# Side-chain edits in a minibinder for phosphoglycolate phosphatase

The target is phosphoglycolate phosphatase from Bacteroidales.

Target sequence: MNTQNPNNVFVFDMDNTLIKTDKANSLAYSEAISSVLGVNCNIENGKRFTRDELKELFPQLTQTQIDEIIDRKEKCFESYLSETELNNNLFSLLKRLHREGHHTILLTNCHSKRAISLCNFYNLTKYFVRRFFYEDCLGNKYTLLKSLGYDLQNVVLYENEETSTSEAVTNGINIDKIIKVEF

Starting binder sequence: VVSDADPPPTTDEEFPEQLAFFESVLLSRADGLPSGAERPRARRFAKFSMKNEADFFRGKQAERRAQ

The two are predicted to dock like this:
Amino acid sequence: MNTQNPNNVFVFDMDNTLIKTDKANSLAYSEAISSVLGVNCNIENGKRFTRDELKELFPQLTQTQIDEIIDRKEKCFESYLSETELNNNLFSLLKRLHREGHHTILLTNCHSKRAISLCNFYNLTKYFVRRFFYEDCLGNKYTLLKSLGYDLQNVVLYENEETSTSEAVTNGINIDKIIKVEF
Amino acid sequence: VVSDADPPPTTDEEFPEQLAFFESVLLSRADGLPSGAERPRARRFAKFSMKNEADFFRGKQAERRAQ
């Protein structure tokens, strides 16, 4: 089996790959929106909810209100860590890869404070050789890896979103080494 | 003084030179941002990020010695 190239680098996404965060995120947005607007708001669970959905659902919001909602959502997210779910099968794989001495990377568009809170909650930090967050990537995960000297042909990528998979391929990650993750 | 023995060729070992290179890359990418508060903030985070990685490396060395 030739999947064990000693130069392989194992790259893990966080949101909805290692940790299912949609419910916790919806709860945090519901709290933040309710606080800013002074109403009882419940965002539907089970769907990804982002800044774009916020603007669509509440088109009357000013930019100042949107920024305040986002800030409050980020601050209150830690109250909902227990509402997240760890992908136990993927975590078992991560632990095995680390134990076998492989180069494991956390590479996420998640902001560092939130990502670190999740890693601490699930005790994940020690299983990565390297950790790169939104503030490192600045929205460009795979160009960051290239700039750091990684050969993207050596990357094994664990991801669950088609958009991120398309970006990975565009940047030179081998599509046969992109592993679609399910919970 | 910490030993300079070569690390295993695979994954658990980092060299200070690699961290310095990574920091320089992160700083260069931050400098590509528009001027204003965003660039200094990204530069500060680049240094914070690599300090955390250095601290993690030192913690792993301390764990090995304790075993």
């Amino acid at each position: 089996m030739n999947t064990q190239n000693p130069n392989n680098v194992f790259v893990f996404d966080m949101d909805n790959t290692l940790i299912k965060t949609d419910k916790a995120n919806s709860l945090a947005y519901s709290e933040a929106i309710s606080s800013v607007l002074g109403v009882n708001c419940n965002i539907e669970n089970g769907k990804r909810f982002t800044r774009d959905e916020l603007k669509e659902l509440f088109p009357q919001l000013t930019q100042t209100q949107i920024d305040e909602i986002i800030d409050r959502k980020e601050k209150c997210f830690e109250s909902y860590l227990s509402e997240t779910e760890l992908n136990n099968n993927l975590f078992s794989l991560l632990k095995r890869l680390h134990r076998e001495g492989h180069h494991t990377i956390l590479l996420t568009n998640c902001h560092s404070k939130r990502a670190i809170s999740l890693c601490n909650f699930y005790n994940l930090t020690k299983y990565f050789v390297r950790r790169f967050f939104y503030e490192d990537c600045l929205g460009n995960k795979y160009t960051l890896l290239k700039s750091l000297g990684y050969d993207l042909q050596n990357v094994v990528l664990y991801e669950n979103e088609e958009t991120s998979t398309s970006e990975a391929v565009t940047n030179g990650i081998n599509i046969d080494k992109i592993i679609k993750v399910e919970f | 003084v910490v030993s300079d023995a070569d690390p295993p060729p695979t994954t658990d070992e980092e060299f200070p030179e690699q961290l310095a290179f990574f920091e320089s890359v992160l700083l260069s990418r931050a400098d590509g941002l528009p001027s204003g508060a965003e660039r200094p903030r990204a530069r500060r985070f680049a240094k914070f990020s690599m300090k955390n990685e250095a601290d993690f490396f030192r913690g792993k060395q301390a764990e090995r010695r304790a075993q």

Every structure and effect described here comes from a computer model's assessment of the complex, not from measurement.

## 1. Phe48Ile

In the starting binder, which serves as the first parent, Phe48 sits in helix 2 and makes no consistent contact with the target. Replacing it with isoleucine increases predicted affinity.

Ile48 rests against target Glu135, and the binder shifts. Its Phe45 reaches target Tyr134 and Leu138, while its Phe22 trades target Tyr150 for Asp136. The smaller side chain may let helix 2 settle more snugly. This mutant becomes the parent.

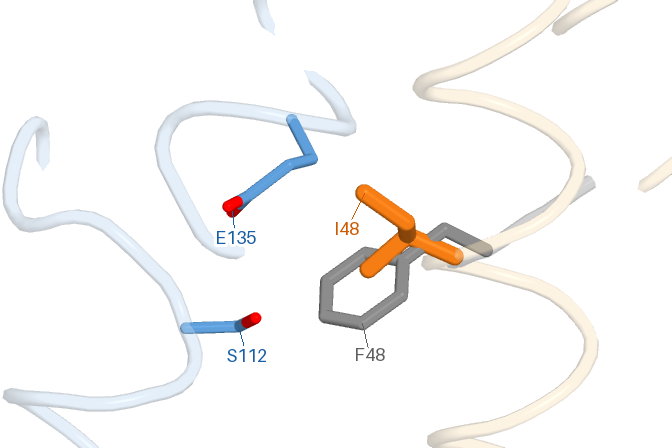
Phe48Ile beside target Ser112 and Glu135, with the old side chain in gray, the new one in orange and target residues in blue. These views use one predicted model apiece and draw its polar contacts as dashes; the text counts only contacts that most of the models share.

## 2. Leu26Asn

Binder Leu26, in helix 1, lies against target Asp136. Asparagine in its place is strongly disfavored by the calculation, and the binder can no longer be placed reliably. The two side chains are similar in size, so the loss of nonpolar surface is a likely cause. Leu26 stays.

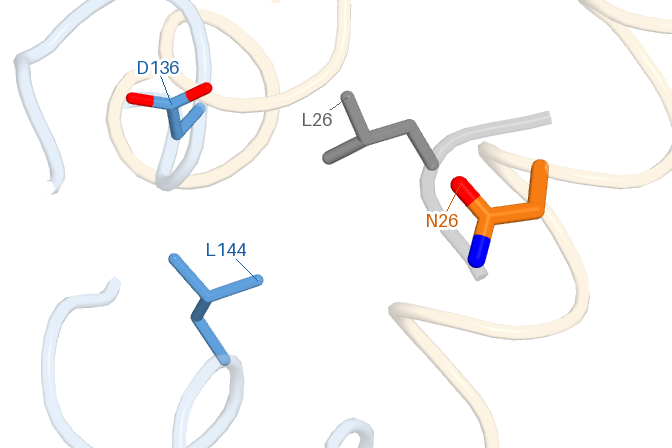
Leu26Asn, overlaid on the parent's pose, with target Asp136 and Leu144.

## 3. Phe45Leu

From helix 2, the ring of binder Phe45 touches target Tyr134, Glu135 and Leu138. The edit to leucine is predicted to boost binding.

Leu45 keeps the contacts with Glu135 and Leu138, and as the binder repositions, its Ser49 gains a hydrogen bond to the backbone of target Glu135. A less bulky hydrophobic group probably allows this approach. Leu45 joins Ile48 in the parent.

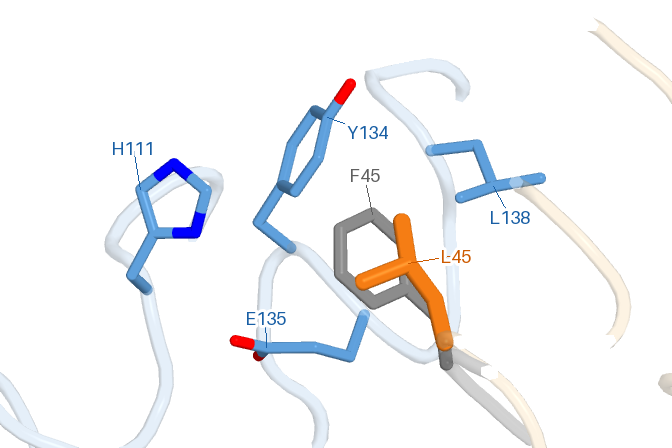
Phe45Leu among target His111, Tyr134, Glu135 and Leu138.

## 4. Asp4Asn

Asp4, in the binder's N-terminal loop, only grazes target Glu100. With asparagine, predicted affinity is essentially unchanged. Asn4 makes an equally faint contact with target Asn154, suggesting that removing the charge is not enough to engage the loop. The parent is retained.

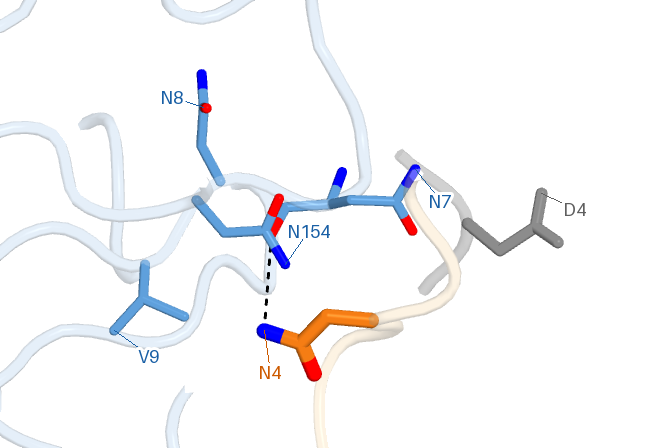
Asp4Asn with target Asn7, Asn8, Val9 and Asn154.

## 5. Phe56Tyr

Binder Phe56, in helix 2, leans on target Thr125 and Arg131. The calculation rates the tyrosine mutant about level with the parent. The ring keeps both partners, although binder Arg41 loses a hydrogen bond to target Tyr134. The site appears to accept the hydroxyl without benefiting from it, and Phe56 is kept.

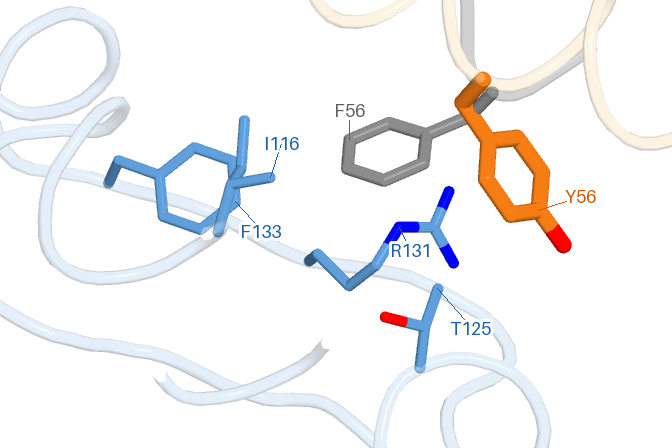
Phe56Tyr near target Ile116, Thr125, Arg131 and Phe133.

## 6. Leu45Val

This edit shortens binder Leu45, which contacts target Glu135 and Leu138. Predicted affinity decreases.

Val45 reaches only Glu135, and the hydrogen bond from binder Arg41 to target Tyr134 disappears. Valine is also less suited to helices. Leucine, which remains in the parent, seems to offer more reach than valine without the bulk of phenylalanine.

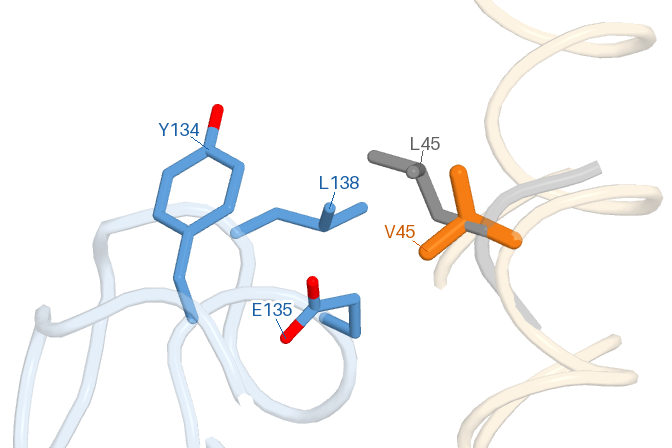
Leu45Val beside target Tyr134, Glu135 and Leu138.

## 7. Asp4Met

Binder Asp4, still only brushing target Glu100, is now replaced by methionine. The mutant is favored by the calculation and becomes the parent.

The pose shifts, and Met4 nestles against target Arg130, Phe132 and Leu148. Its backbone forms hydrogen bonds with target Arg130, Tyr150 and the backbone of Leu148. Its neighbors follow: binder Ala5 meets target Tyr150, the backbone of binder Asp6 bonds to target Arg130, and binder Pro8 touches target Val129. Since asparagine makes little difference here, the likely cause is a hydrophobic anchor that holds the loop against the target.

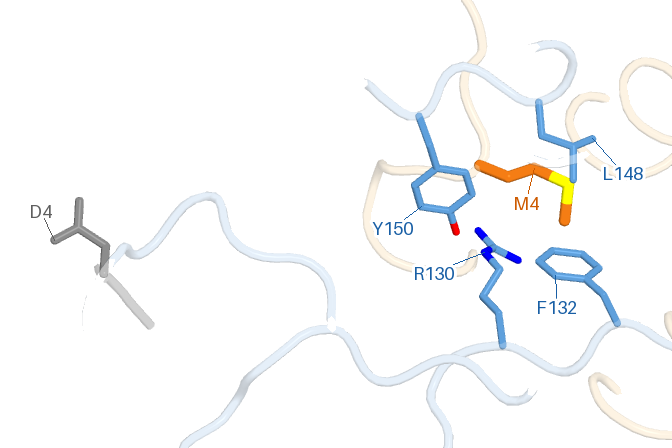
Asp4Met with target Arg130, Phe132, Leu148 and Tyr150.

## 8. Leu26Lys

Binder Leu26 abuts target Asp136, and lysine would place a positive charge near that acidic side chain. Predicted affinity decreases sharply, and the model finds no dependable arrangement of the complex.

Together with the asparagine result, this suggests that the position needs hydrophobic packing, and that an opposite charge nearby does not repay the cost of stripping water from lysine. The parent keeps leucine.

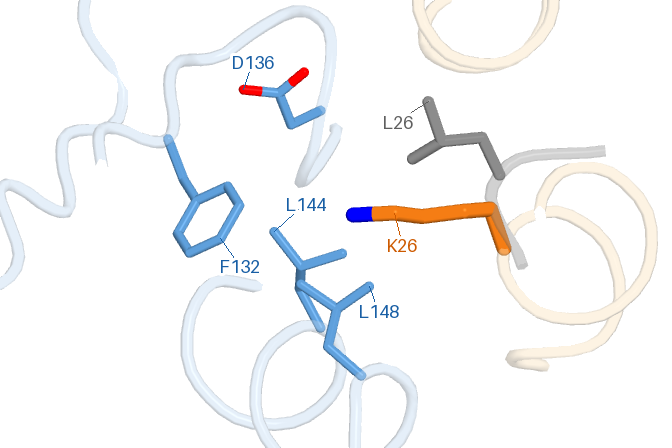
Leu26Lys, overlaid on the parent's pose, with target Phe132, Asp136, Leu144 and Leu148.

## 9. Ala5Gly

In the binder's loop, Ala5 sits against target Tyr150. Removing its methyl group is predicted to diminish binding. Gly5 merely skims target His103 and Tyr150, and its greater flexibility may also make the loop costlier to hold in place. Ala5 is retained.

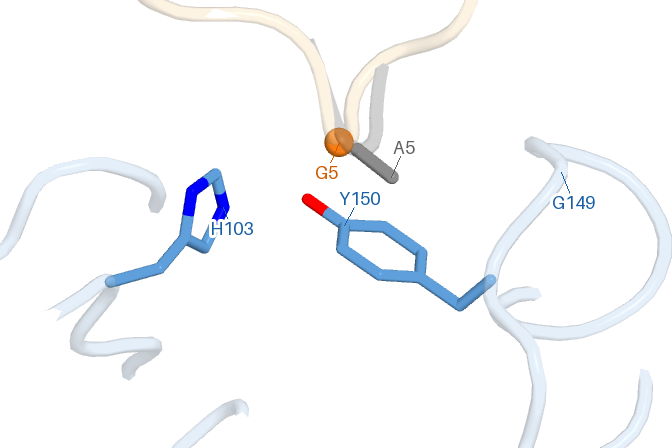
Ala5Gly near target His103, Gly149 and Tyr150.

## 10. Ser49Val

Binder Ser49, in helix 2, forms hydrogen bonds with target Asp136 and the backbone of target Glu135. Valine is heavily disfavored by the calculation, leaving the binder's position too uncertain to assign contacts. It has no hydroxyl to make those bonds and probably crowds the polar groups that serine satisfies. The edit is dropped.

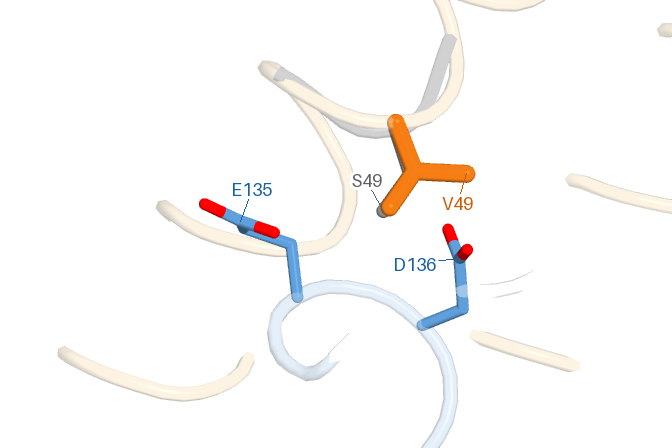
Ser49Val, overlaid on the parent's pose, with target Glu135 and Asp136.

## 11. Arg29Gln

From helix 1, binder Arg29 hydrogen-bonds to the target backbone at Cys137, Asn140 and Thr143 and to the Thr143 side chain, and it lies along target Leu144. Glutamine leaves predicted affinity about where it was.

Gln29 instead bonds to the backbone of target Asp136 and touches target Cys137 and Leu138, while binder Arg41 loses its bond to target Tyr134. The new contacts may offset the lost ones, so even a well-connected residue can be replaceable. The parent keeps Arg29.

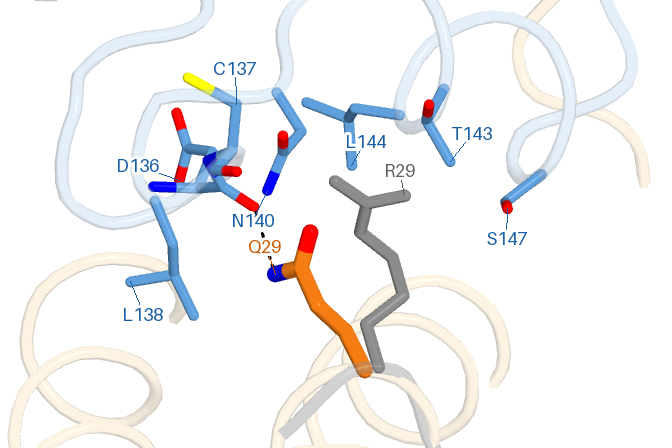
Arg29Gln among target Asp136, Cys137, Leu138, Asn140, Thr143, Leu144 and Ser147.

## 12. Glu53Lys

Binder Glu53, in helix 2, has only marginal contact with target Arg130 and Arg131 in the parent. Reversing its charge is predicted to diminish binding greatly.

Lys53 lightly touches target Arg131, Phe132 and Asp136. Binder Leu45 and Ser49 gain packing against target Leu138 and Glu135, respectively, but binder Met4 loses its hold on target Arg130 and Phe132. Repulsion from the arginines is a plausible cause, because charges interact without close contact. Glu53 stays.

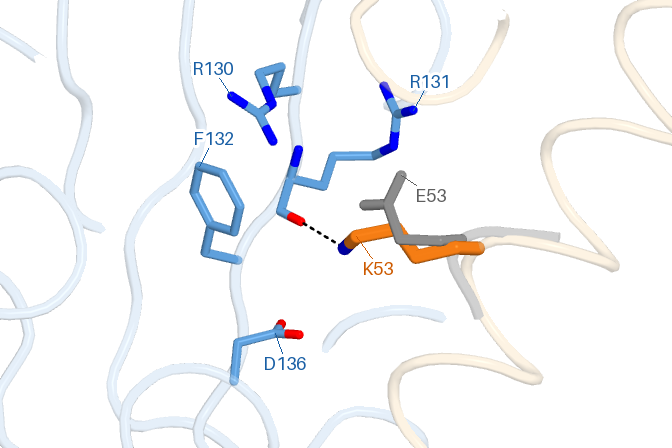
Glu53Lys near target Arg130, Arg131, Phe132 and Asp136.

## 13. Phe21Tyr

Binder Phe21, in helix 1, rests on target Leu148. The calculation shows no clear preference between it and tyrosine. Tyr21 exchanges that packing for a hydrogen bond to the backbone of target Ser147, apparently an even trade. The edit is not carried forward.

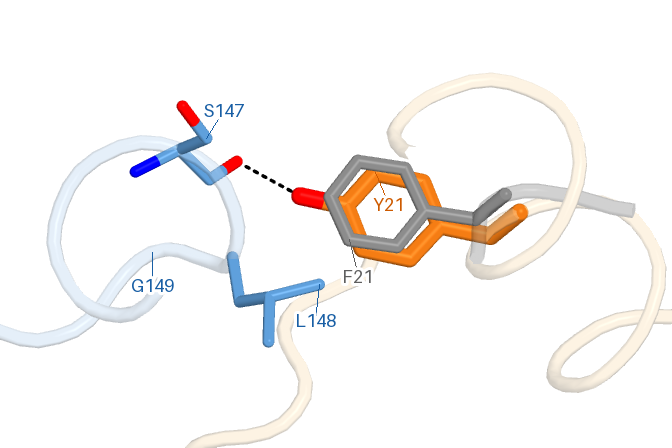
Phe21Tyr beside target Ser147, Leu148 and Gly149.

## 14. Asn52Met

Binder Asn52 links helix 2 to target Ser112 through a hydrogen bond. With methionine here, predicted affinity decreases steeply.

Met52 loses that bond and scarcely reaches target Glu135. Binder Phe22, Arg41 and Ile48 also lose their respective contacts with target Asp136, Tyr134 and Glu135. The short polar side chain may help align the wider interface, and it remains in the parent.

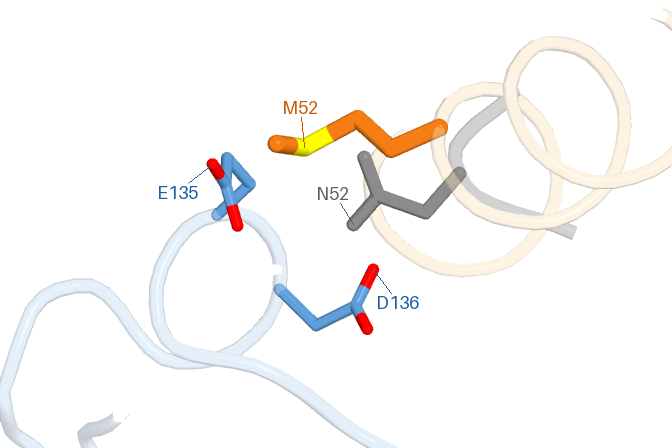
Asn52Met with target Glu135 and Asp136.

## 15. Met4Leu

Binder Met4 fits against target Arg130, Phe132 and Leu148, while its backbone bonds to target Arg130, Leu148 and Tyr150. The leucine mutant is disfavored by the calculation.

Leu4 preserves all these interactions and adds packing against target Tyr150, so the contacts do not explain the result. Unbranched, flexible methionine may simply conform better to the surface. Met4 is kept.

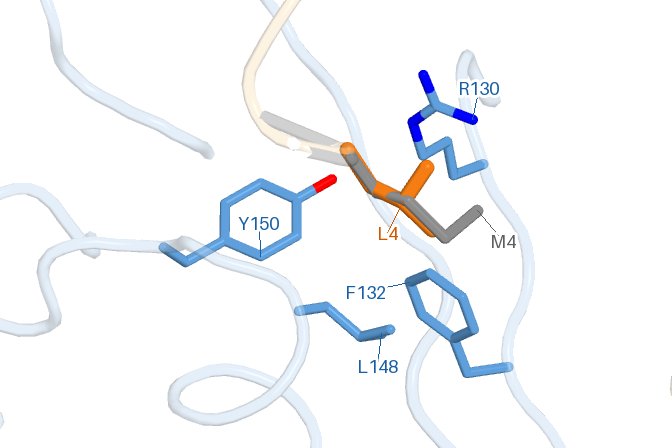
Met4Leu among target Arg130, Phe132, Leu148 and Tyr150.

## The final design and what the target wants

The best design in the series is Asp4Met + Phe45Leu + Phe48Ile. The calculation strongly favors it over the starting binder and models its interface with confidence.

Final binder sequence: VVSMADPPPTTDEEFPEQLAFFESVLLSRADGLPSGAERPRARRLAKISMKNEADFFRGKQAERRAQ

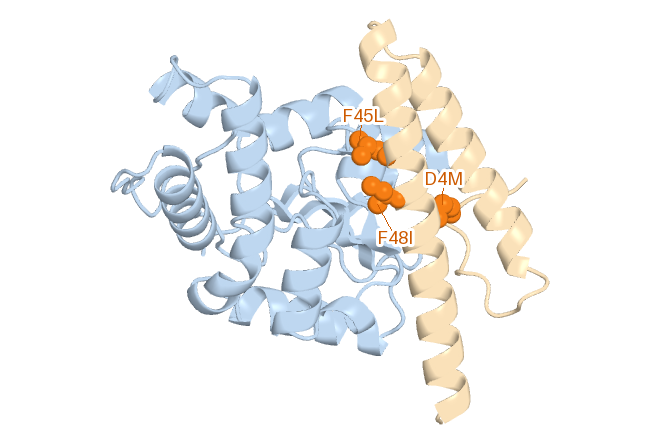
The final complex, with the target in pale blue, the binder in pale orange and the side chains changed by Asp4Met + Phe45Leu + Phe48Ile as orange spheres.

The predictions favor a binder that covers the surface around target Phe132, Leu148 and Tyr150 with nonpolar groups. In the binder's loop, this means methionine at position 4, ahead of leucine or a small polar residue, and alanine over glycine at 5. Helix 1 contributes Phe21, Phe22, Val25 and Leu26, although positions 22 and 25 are untested.

Along binder helix 2, the predictions favor medium-sized aliphatic residues against target Glu135: leucine over phenylalanine or valine at 45, and isoleucine over phenylalanine at 48. They also favor compact hydrogen-bonding residues, with Ser49 facing target Glu135 and Asp136 and Asn52 facing target Ser112, as well as glutamate at 53 near the target's arginines.

Tyrosine at binder position 21 or 56 and glutamine at 29 are each tolerated without predicted gain. The edits most worth avoiding, by the calculation, are a polar or charged residue at 26, a larger nonpolar residue at 49 or 52, and a positive charge at 53.